Q: The target is the PSP1 C-terminal domain-containing protein from Paenibacillus.
Target sequence: MAKIAIVKHNGSQTPYAFYTEIIDLKKDDLVVCDTQRGYETGRVLRISDSDQGVKPTRWIVSKVDTKGHVERVEKEKRISYLKQQIDIRRNEFTDVFINLLLSQNDKAMYSLLKELNELTNNINENKNNVELKDSFHFKDMSGKTFRAYKNNDCYVVLHSSDGGTVGYFYTIKSVKENLANRAWELLEDI
The binder is a 63-residue miniprotein.
Starting binder sequence: QKKKYAYVKFTSSKGKKFDLEIDPDEFSLKQIASLLAFVAERFGLSLEDAERLFEQVEKAINQ

The two are predicted to dock like this:
């Protein structure tokens, strides 16, 4: 049995009457109405079992559930706010580090960063005719022993002693130059 | 002109000690951040320790 809902559309001062068979429709629900201008949204002002001098010609199409959309919008607003606060406290220097930290907690980001790193390494290898291993050890002119690890287009070089570890960063070019001029002597790897 | 290096002495919350010597003129900030992330992963640093390492390096570079 159809009921009559009085609906107010955005931008209209005049409410309109519609038939409805929506059982749980109540005041303040958002609905889509069939109007002569097409489907339009409105808020329910009241519902009655009988017409009080008004006879509707058209129907409410459906109730609108906006809960999921509202939650999405609030999440997007919160993300935007947090990004702004991070930018205020940090500069561009931290963007790569923050992305790496996020990848520890975001499998999709981790996969994207891993693929980018692999593609970058392949490009660098294609540019260089001289092949360097991803990891190796060497001895400098003072006899200190170091281990080098490739990271993208650079190397991290570590020297460990009784007092701890000291790390250095080198470009691939600097590594090749030090090996070529024999300032560094490669040690045998198995 | 004389070369200025960034020197960082770092101790993790678990007492692991390591030092870094960084030539800030040879590397972009993006390269330095990537190398620091590698170092943090290699030494098994917690997220909090890694943030502290990054902050120490940033200060050393900007002085």
């Amino acid at each position: 049995m159809a009921k009559i809902a009085i609906v107010k559309h955005n931008g209209s001062q005049t409410p309109y009457a519609f038939y409805t068979e929506i059982i749980d429709l109540k005041k303040d629900d958002l609905v889509v109405c069939d109007t002569q201008r097409g489907y339009e949204t409105g808020r329910v002002l009241r519902i009655s079992d009988s017409d009080q001098g008004v006879k509707p010609t058209r129907w409410i199409v459906s109730k609108v559930d906006t809960k999921g959309h509202v939650e999405r919008v609030e999440k997007e607003k919160r993300i935007s706010y947090l990004k702004q606060q991070i930018d205020i406290r940090r500069n561009e220097f931290t963007d790569v580090f923050i992305n790496l930290l996020l990848s520890q907690n975001d499998k999709a980001m981790y996969s994207l960063l891993k693929e980018l790193n692999e593609l970058t390494n392949n490009i660098n290898e294609n540019k260089n005719n001289v092949e360097l291993k991803d990891s190796f050890h060497f001895k400098d002119m003072s006899g200190k022993t170091f281990r080098a690890y490739k990271n993208n287009d650079c190397y991290v070089v570590l020297h460990s002693s009784d007092g701890g570890t000291v790390g250095y960063f080198y470009t691939i070019k600097s590594v090749k130059e030090n090996l070529a001029n024999r300032a560094w002597e490669l040690l045998e790897d198995i | 002109q004389k070369k200025k290096y960034a020197y960082v002495k770092f101790t993790s919350s678990k007492g692991k000690k390591f030092d870094l010597e960084i030539d800030p003129d040879e590397f972009s900030l993006k390269q330095i951040a990537s190398l620091l992330a590698f170092v943090a992963e290699r030494f098994g640093l917690s997220l909090e320790d890694a943030e502290r390492l990054f902050e120490q390096v940033e200060k050393a570079i900007n002085q």
Every structure and outcome discussed here is computed, scored from the predicted binding interface, and none is measured. Take L20V first. L20 sits on the binder's second strand and packs on the target's G167. Judge the L20V variant: does predicted binding to the target drop?

A: Yes, it is predicted to drop. The model finds no reliable placement for V20, so its contacts can't be read. Valine is smaller than leucine, so it may simply fill less space beside G167. The template keeps L20.

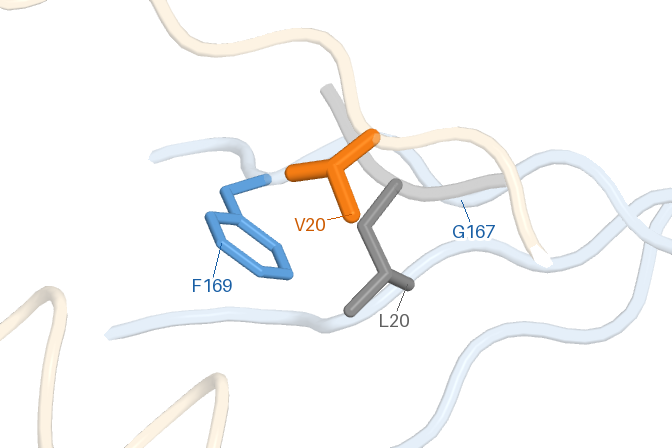
Close-up of L20V, old side chain gray and new one orange, with the target's G167 and F169 in blue. Here and below, any dashes link polar atoms that lie close in one sampled model; only those that persist from model to model count as bonds in the text.

Q: Next is K17H+I22V+I61Y. On strand 2, K17 only grazes the target's G164 and T165, while I22 packs on its F169. I61, on helix 2, has no steady contact. Does this combination hurt the binder's predicted binding?

A: Yes, the variant is expected to bind less well than the template. None of the three new side chains is placed with confidence. I22V shortens a side chain that packs on an aromatic residue, which could cost contact, but the three mutations came together and none can be singled out. All three are dropped.

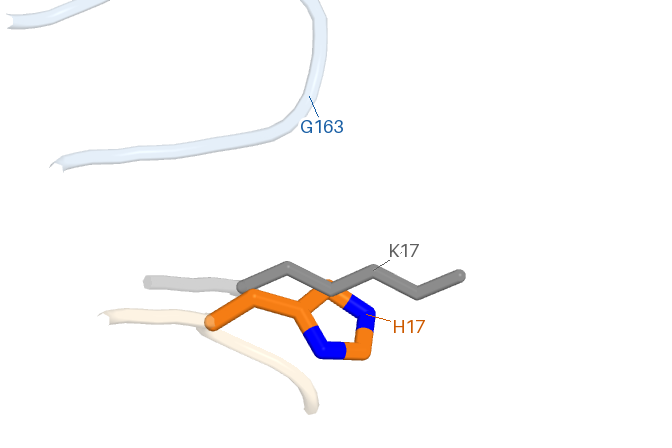
Close-up of K17H, with the target's G163 drawn.

Q: K30F is a single mutation on helix 1, where K30 lightly touches the target's V96. Does K30F strengthen or weaken the predicted complex?

A: It does neither; computed binding is about the same. Yet the contacts change a great deal: F30 packs on the target's L100, Y110, L113, K114 and N117. A phenylalanine suits the apolar part of that patch, but the added contact brings no predicted gain here, and the contacts don't say why. The template keeps K30.

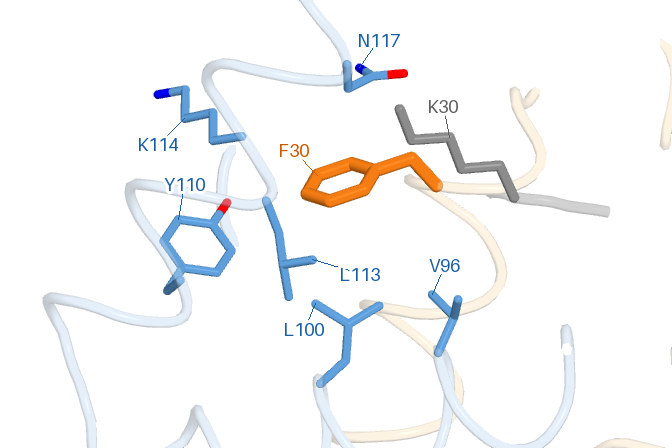
Close-up of K30F, with the target's V96, L100, Y110, L113, K114 and N117 drawn.

Q: D23E changes a loop residue just after strand 2. D23 has no steady contact with the target. Judge the D23E variant: does predicted binding drop?

A: No, it climbs. E23 has no steady contact in this model either, though the binder's pose shifts. The charge is unchanged and the side chain is slightly longer, so any benefit is probably indirect; the contacts don't explain it. E23 joins the template.

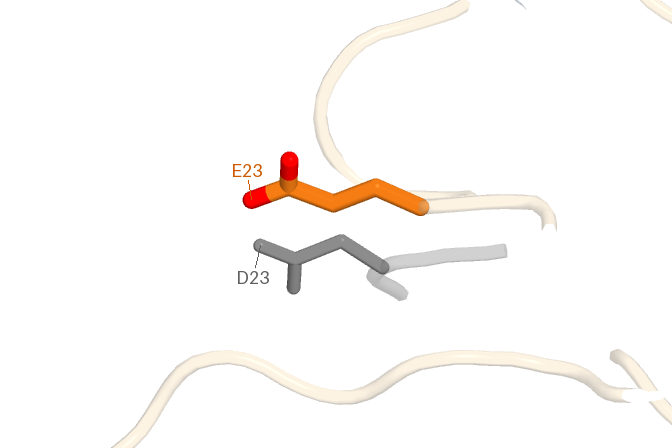
Close-up of D23E, with no target residue close enough to be drawn.

Q: E51L is on helix 2. In the current template, E51 packs on the target's L102. Does E51L hurt predicted binding?

A: Yes, badly: the variant is predicted to be far worse. The model reaches no trustworthy placement for L51. A leucine might look natural beside another leucine, so apolar matching alone is a poor guide at this position, and the contacts don't explain the size of the fall. E51 stays.

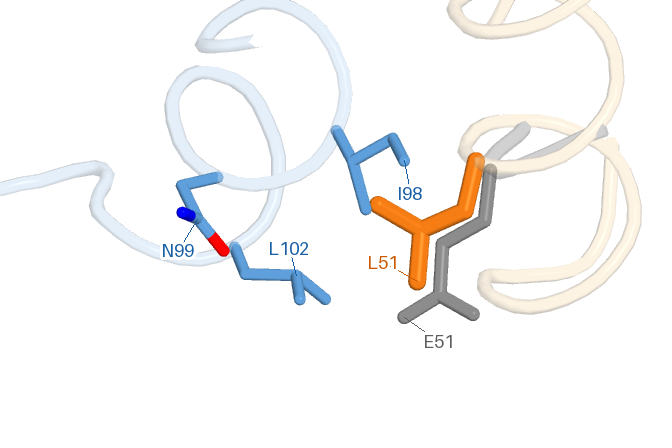
Close-up of E51L, the variant laid onto the earlier design's pose, with the target's I98, N99 and L102 drawn.

Q: Now D25Y+S28T+R42H. D25 and S28 are loop residues without steady contacts. R42, on helix 1, hydrogen-bonds to the target's Y149 and packs on it, but also lies close to the target's R147, which carries the same charge. Does the combination strengthen or weaken the modelled complex?

A: It strengthens it. H42 gives up the hydrogen bond but still packs on the target's Y149 and adds L158. Y25 and T28 make no steady contact. Easing the repulsion near R147 may help, since histidine is usually less positively charged than arginine, but the result belongs to all three mutations. All three enter the template.

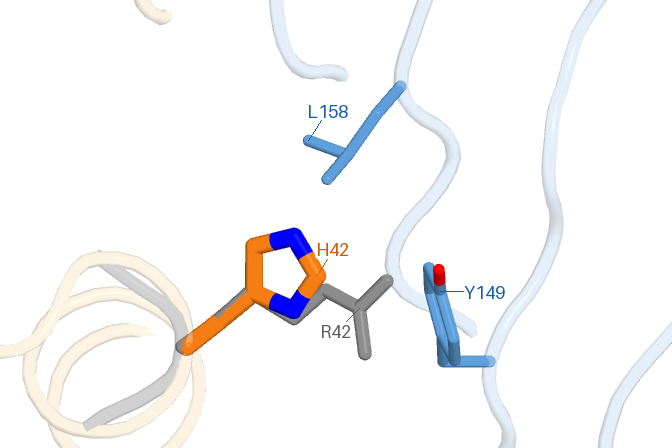
Close-up of R42H, the old binder laid onto the new pose, with the target's Y149 and L158 drawn.

Q: E21K+A40I+F54Y comes next. E21, on strand 2, pairs with the target's G167 through backbone hydrogen bonds and packs on Y168. A40, on helix 1, has no steady contact. F54, on helix 2, packs on the target's F93 and F97. Judge the variant: does predicted binding drop?

A: Yes, by a wide margin. K21 keeps the backbone pairing and the contact with the target's Y168, and adds V166. I40 only brushes L100, and Y54 keeps F97 but loses F93. That lost aromatic contact may contribute, but it seems too small to account for the whole fall, and the mutations aren't separated. The template is unchanged.

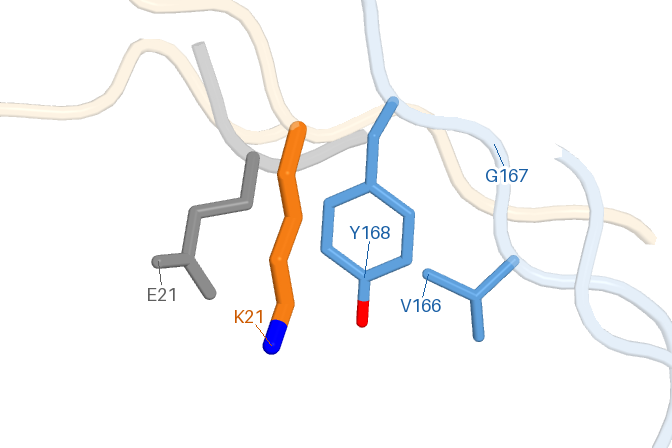
Close-up of E21K, with the target's V166, G167 and Y168 drawn.

Q: Consider E21Q+I22V+H42V. E21 has the strand pairing with the target's G167 and the contact with Y168, I22 packs on F169, and H42 packs on Y149 and L158. Does this hurt predicted binding?

A: Yes, it is expected to hurt binding severely. None of the three replacements is placed reliably. Both valines are smaller than the residues they replace, and H42V also removes an aromatic ring, so packing may suffer, but the blame can't be divided. E21, I22 and H42 remain.

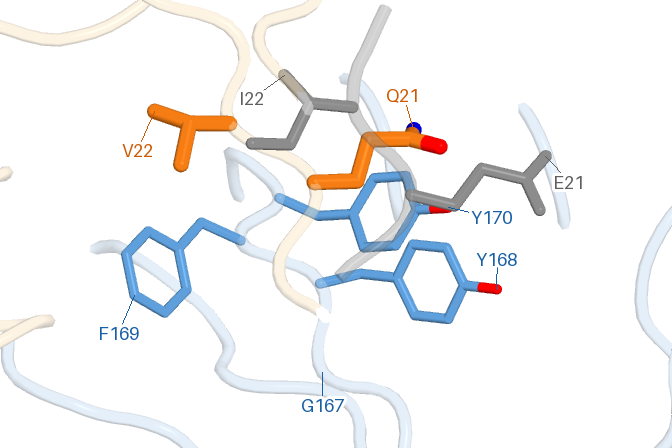
Close-up of E21Q and I22V, with the target's G167, Y168, F169 and Y170 drawn.

Q: I22V+I32V+L45T touches three regions. I22 packs on the target's F169, I32 on helix 1 lies at the edge of F93, and L45, in the loop between the helices, lightly meets Q104. Does this strengthen or weaken the predicted complex?

A: It weakens it greatly. Again the model gives no dependable position for the new residues. All three side chains become smaller, and L45T also becomes more polar, so lost apolar packing is a reasonable guess, though not one assignable to a single position. The template keeps all three original residues.

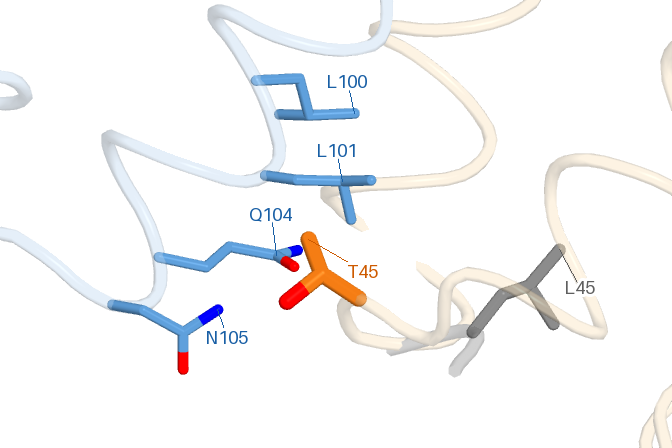
Close-up of L45T, the variant laid onto the earlier design's pose, with the target's L100, L101, Q104 and N105 drawn.

Q: E21S+K30V+L45I: E21 has its backbone pairing with the target's G167 and its contact with Y168, K30 makes slight contact with E92, and L45 does the same with Q104. Judge this variant: does computed binding drop?

A: Yes, it falls far below the template. No new contact can be read with confidence. K30V removes a positive charge near the target's negative E92, a possible loss, but E21S and L45I are changed too. None is carried forward.

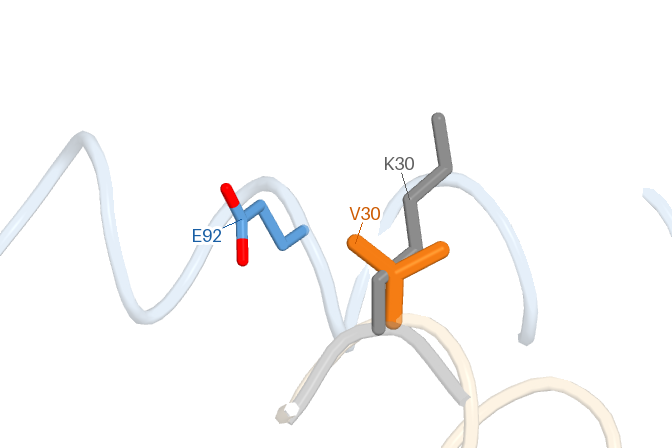
Close-up of K30V, the variant laid onto the earlier design's pose, with the target's E92 drawn.

Q: E21W+K30F+L35M revisits two of those positions. E21 and K30 have the contacts just described. L35, on helix 1, packs on the target's N151, C154, V156 and F169. Does the combination hurt predicted binding?

A: No, it is predicted to help. W21 keeps the backbone pairing with the target's G167 and packs on Y168, F30 packs on L100 and N117, and M35 keeps all of L35's contacts while its backbone hydrogen-bonds to N151. The pose shifts, costing S34's backbone bond to N151, A37's contact with L100 and E51's with F97. Larger aromatic surface at 21 and 30 may outweigh those losses, but the three mutations share the credit. All join the template.

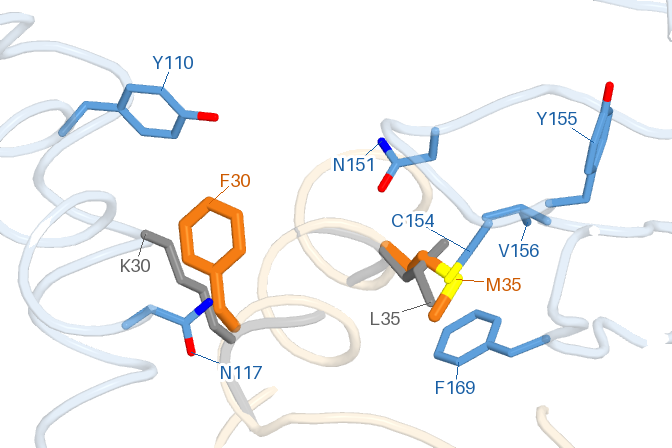
Close-up of L35M and K30F, the old binder laid onto the new pose, with the target's Y110, N117, N151, C154, Y155, V156 and F169 drawn.

Q: F30L+S34D+F38Y stays on helix 1. F30 packs on the target's L100 and N117, S34 hydrogen-bonds to N151 and N152, and F38 packs on Y149 and V156. Does this strengthen or weaken the modelled complex?

A: It weakens it by a large margin. L30 trades its two contacts for the target's V96. D34 still bonds to N152, but reaches N151 only through its backbone. Y38 keeps its partners and adds N151, and L47 gains Q104, while M35 loses N151 altogether. The smaller, non-aromatic side chain at 30 may be part of the problem, but the mutations aren't isolated. F30, S34 and F38 stay.

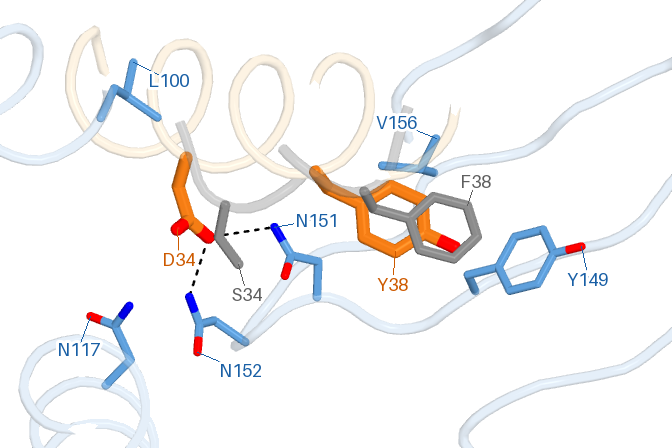
Close-up of S34D and F38Y, with the target's L100, N117, Y149, N151, N152 and V156 drawn.

Q: Y25Q+F27Q+Q31N works around the start of helix 1. Y25 has no steady contact. F27 packs on the target's C154, F169, Y170 and T171. Q31 hydrogen-bonds to D153 and packs on C154. Judge the variant: does predicted binding drop?

A: Yes, steeply. Q27 loses the packing on the target's F169 and Y170, though it hydrogen-bonds to F169's backbone. N31 loses D153, and Q25 just reaches T171. Elsewhere M35's contacts with N151 and H42's with Y149 weaken or vanish. New contacts from K3 to S174 and E177, and from Y5 to Y170, don't compensate in the prediction. Swapping aromatic surface for polar groups may be costly here, but the effect is shared. The template is unchanged.

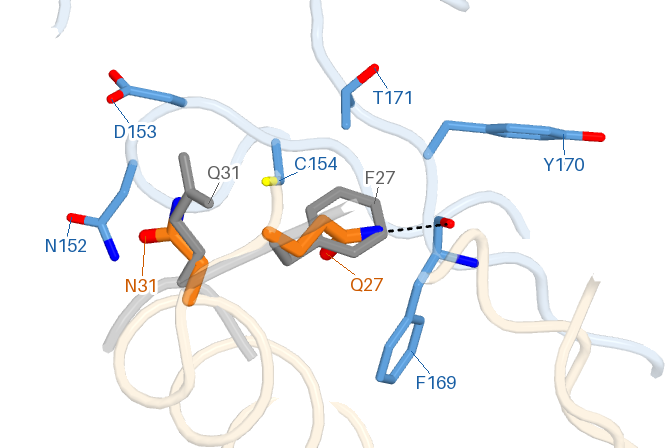
Close-up of F27Q and Q31N, with the target's N152, D153, C154, F169, Y170 and T171 drawn.

Q: F18L+F27Y+L36A: F18, on strand 2, packs on the target's T165; F27 packs on C154, F169, Y170 and T171; and L36, on helix 1, packs on F169. Does this hurt predicted binding?

A: No, it is expected to improve it. L18 keeps T165, Y27 retains only C154, and A36 now meets the target's F97. Y5 gains Y170 and L20 gains Y168 and F169, while Q31 loses C154. The new contacts on the target's aromatic residues may repay what Y27 gives up, but no single mutation earns the credit. All three enter the template.

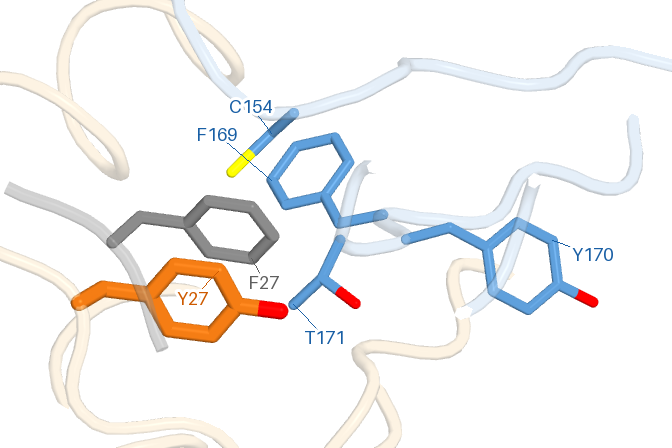
Close-up of F27Y, with the target's C154, F169, Y170 and T171 drawn.

Q: L18M+E51K+F54N: L18 packs on the target's T165, E51 on I98 and F54 on F97. Does this strengthen or weaken the predicted complex?

A: It weakens it. M18 and N54 keep their partners, but K51 has no steady contact. L20 also loses the target's Y168 and F169, and L29 loses V96, against one gain, F43 on L158. Asparagine offers F97 less apolar surface than phenylalanine, a plausible but unisolated cause. The template keeps L18, E51 and F54.

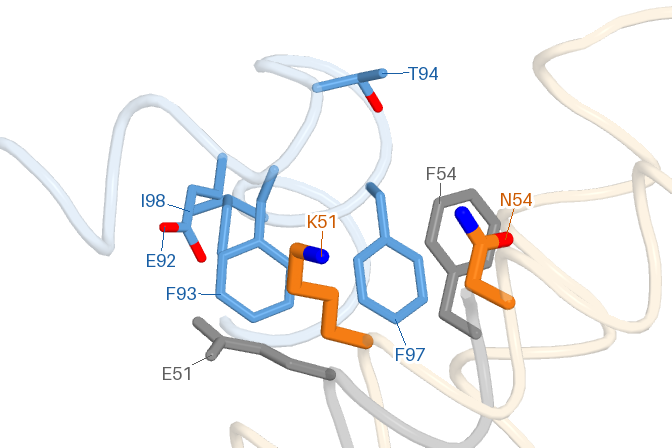
Close-up of E51K and F54N, with the target's E92, F93, T94, F97 and I98 drawn.

Q: I22V+Y27K+F30D: I22 packs on the target's F169, Y27 on C154, and F30 on L100, Y110, K114, N117 and N152. Judge the variant: does predicted binding drop?

A: Yes, very sharply. The model can't settle the new residues into a reliable position. Two aromatic side chains give way to charged ones, which probably suits this largely apolar contact poorly, though I22V is changed as well. None is kept.

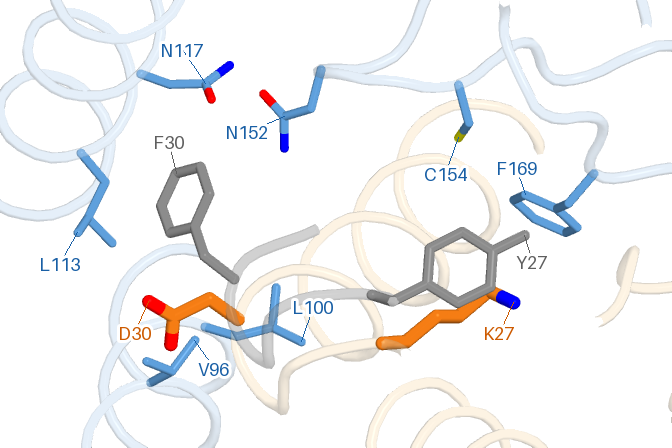
Close-up of F30D and Y27K, with the target's V96, L100, L113, N117, N152, C154 and F169 drawn.

Q: Which design stands as the best?

A: The one formed by F18L+F27Y+L36A on top of the earlier accepted mutations. It is predicted to be far better than the start, with a confidently modelled interface.
Final binder sequence: QKKKYAYVKFTSSKGKKLDLWIEPYEYTLFQIASMAAFVAEHFGLSLEDAERLFEQVEKAINQ

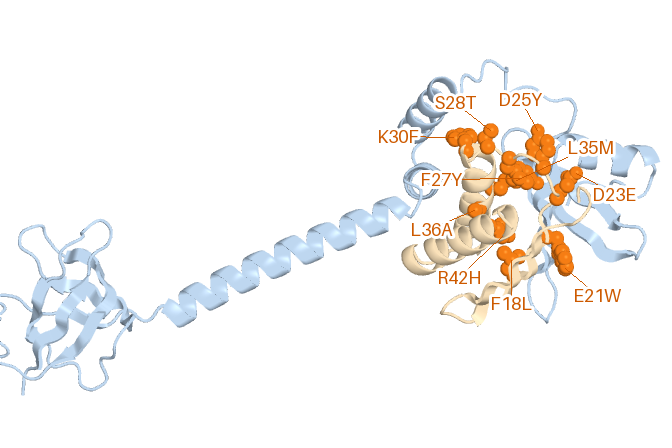
The whole final complex, target pale blue and binder pale orange, with side chains that differ from the start as orange spheres.

Q: What does this target seem to want from a binder?

A: The predictions favor a strand that pairs with the target's strand around T165, G167 and F169, backed by a helix with an apolar face. On the strand, keep leucine at 20, the one position there tested alone. Keep isoleucine at 22 too: valine appears only in losing combinations. Position 21 does best as tryptophan against Y168; lysine, glutamine and serine all came in losing groups.

On helix 1, position 30 favors phenylalanine over the patch around L100 and N117, though alone it was neutral, and leucine, valine and aspartate each lost in company. M35 and F38 supply apolar packing near V156, while S34 offers small, polar hydrogen bonding to N151 and N152. Position 27 favors an aromatic residue over glutamine or lysine. At 42, histidine sits in the best design near the target's Y149, L158 and R147.

On helix 2, F54 meets F97, and tyrosine or asparagine there came with losses. Keep glutamate at 51: leucine alone was strongly unfavorable, and lysine lost in company. E23 is favored on its own evidence, and in the final model it does reach the target's Y170, T171 and S174.

Avoid trimming the apolar strand residues or putting charge at 27 or 30. Most of these lessons rest on grouped mutations, so they are leads to test one at a time.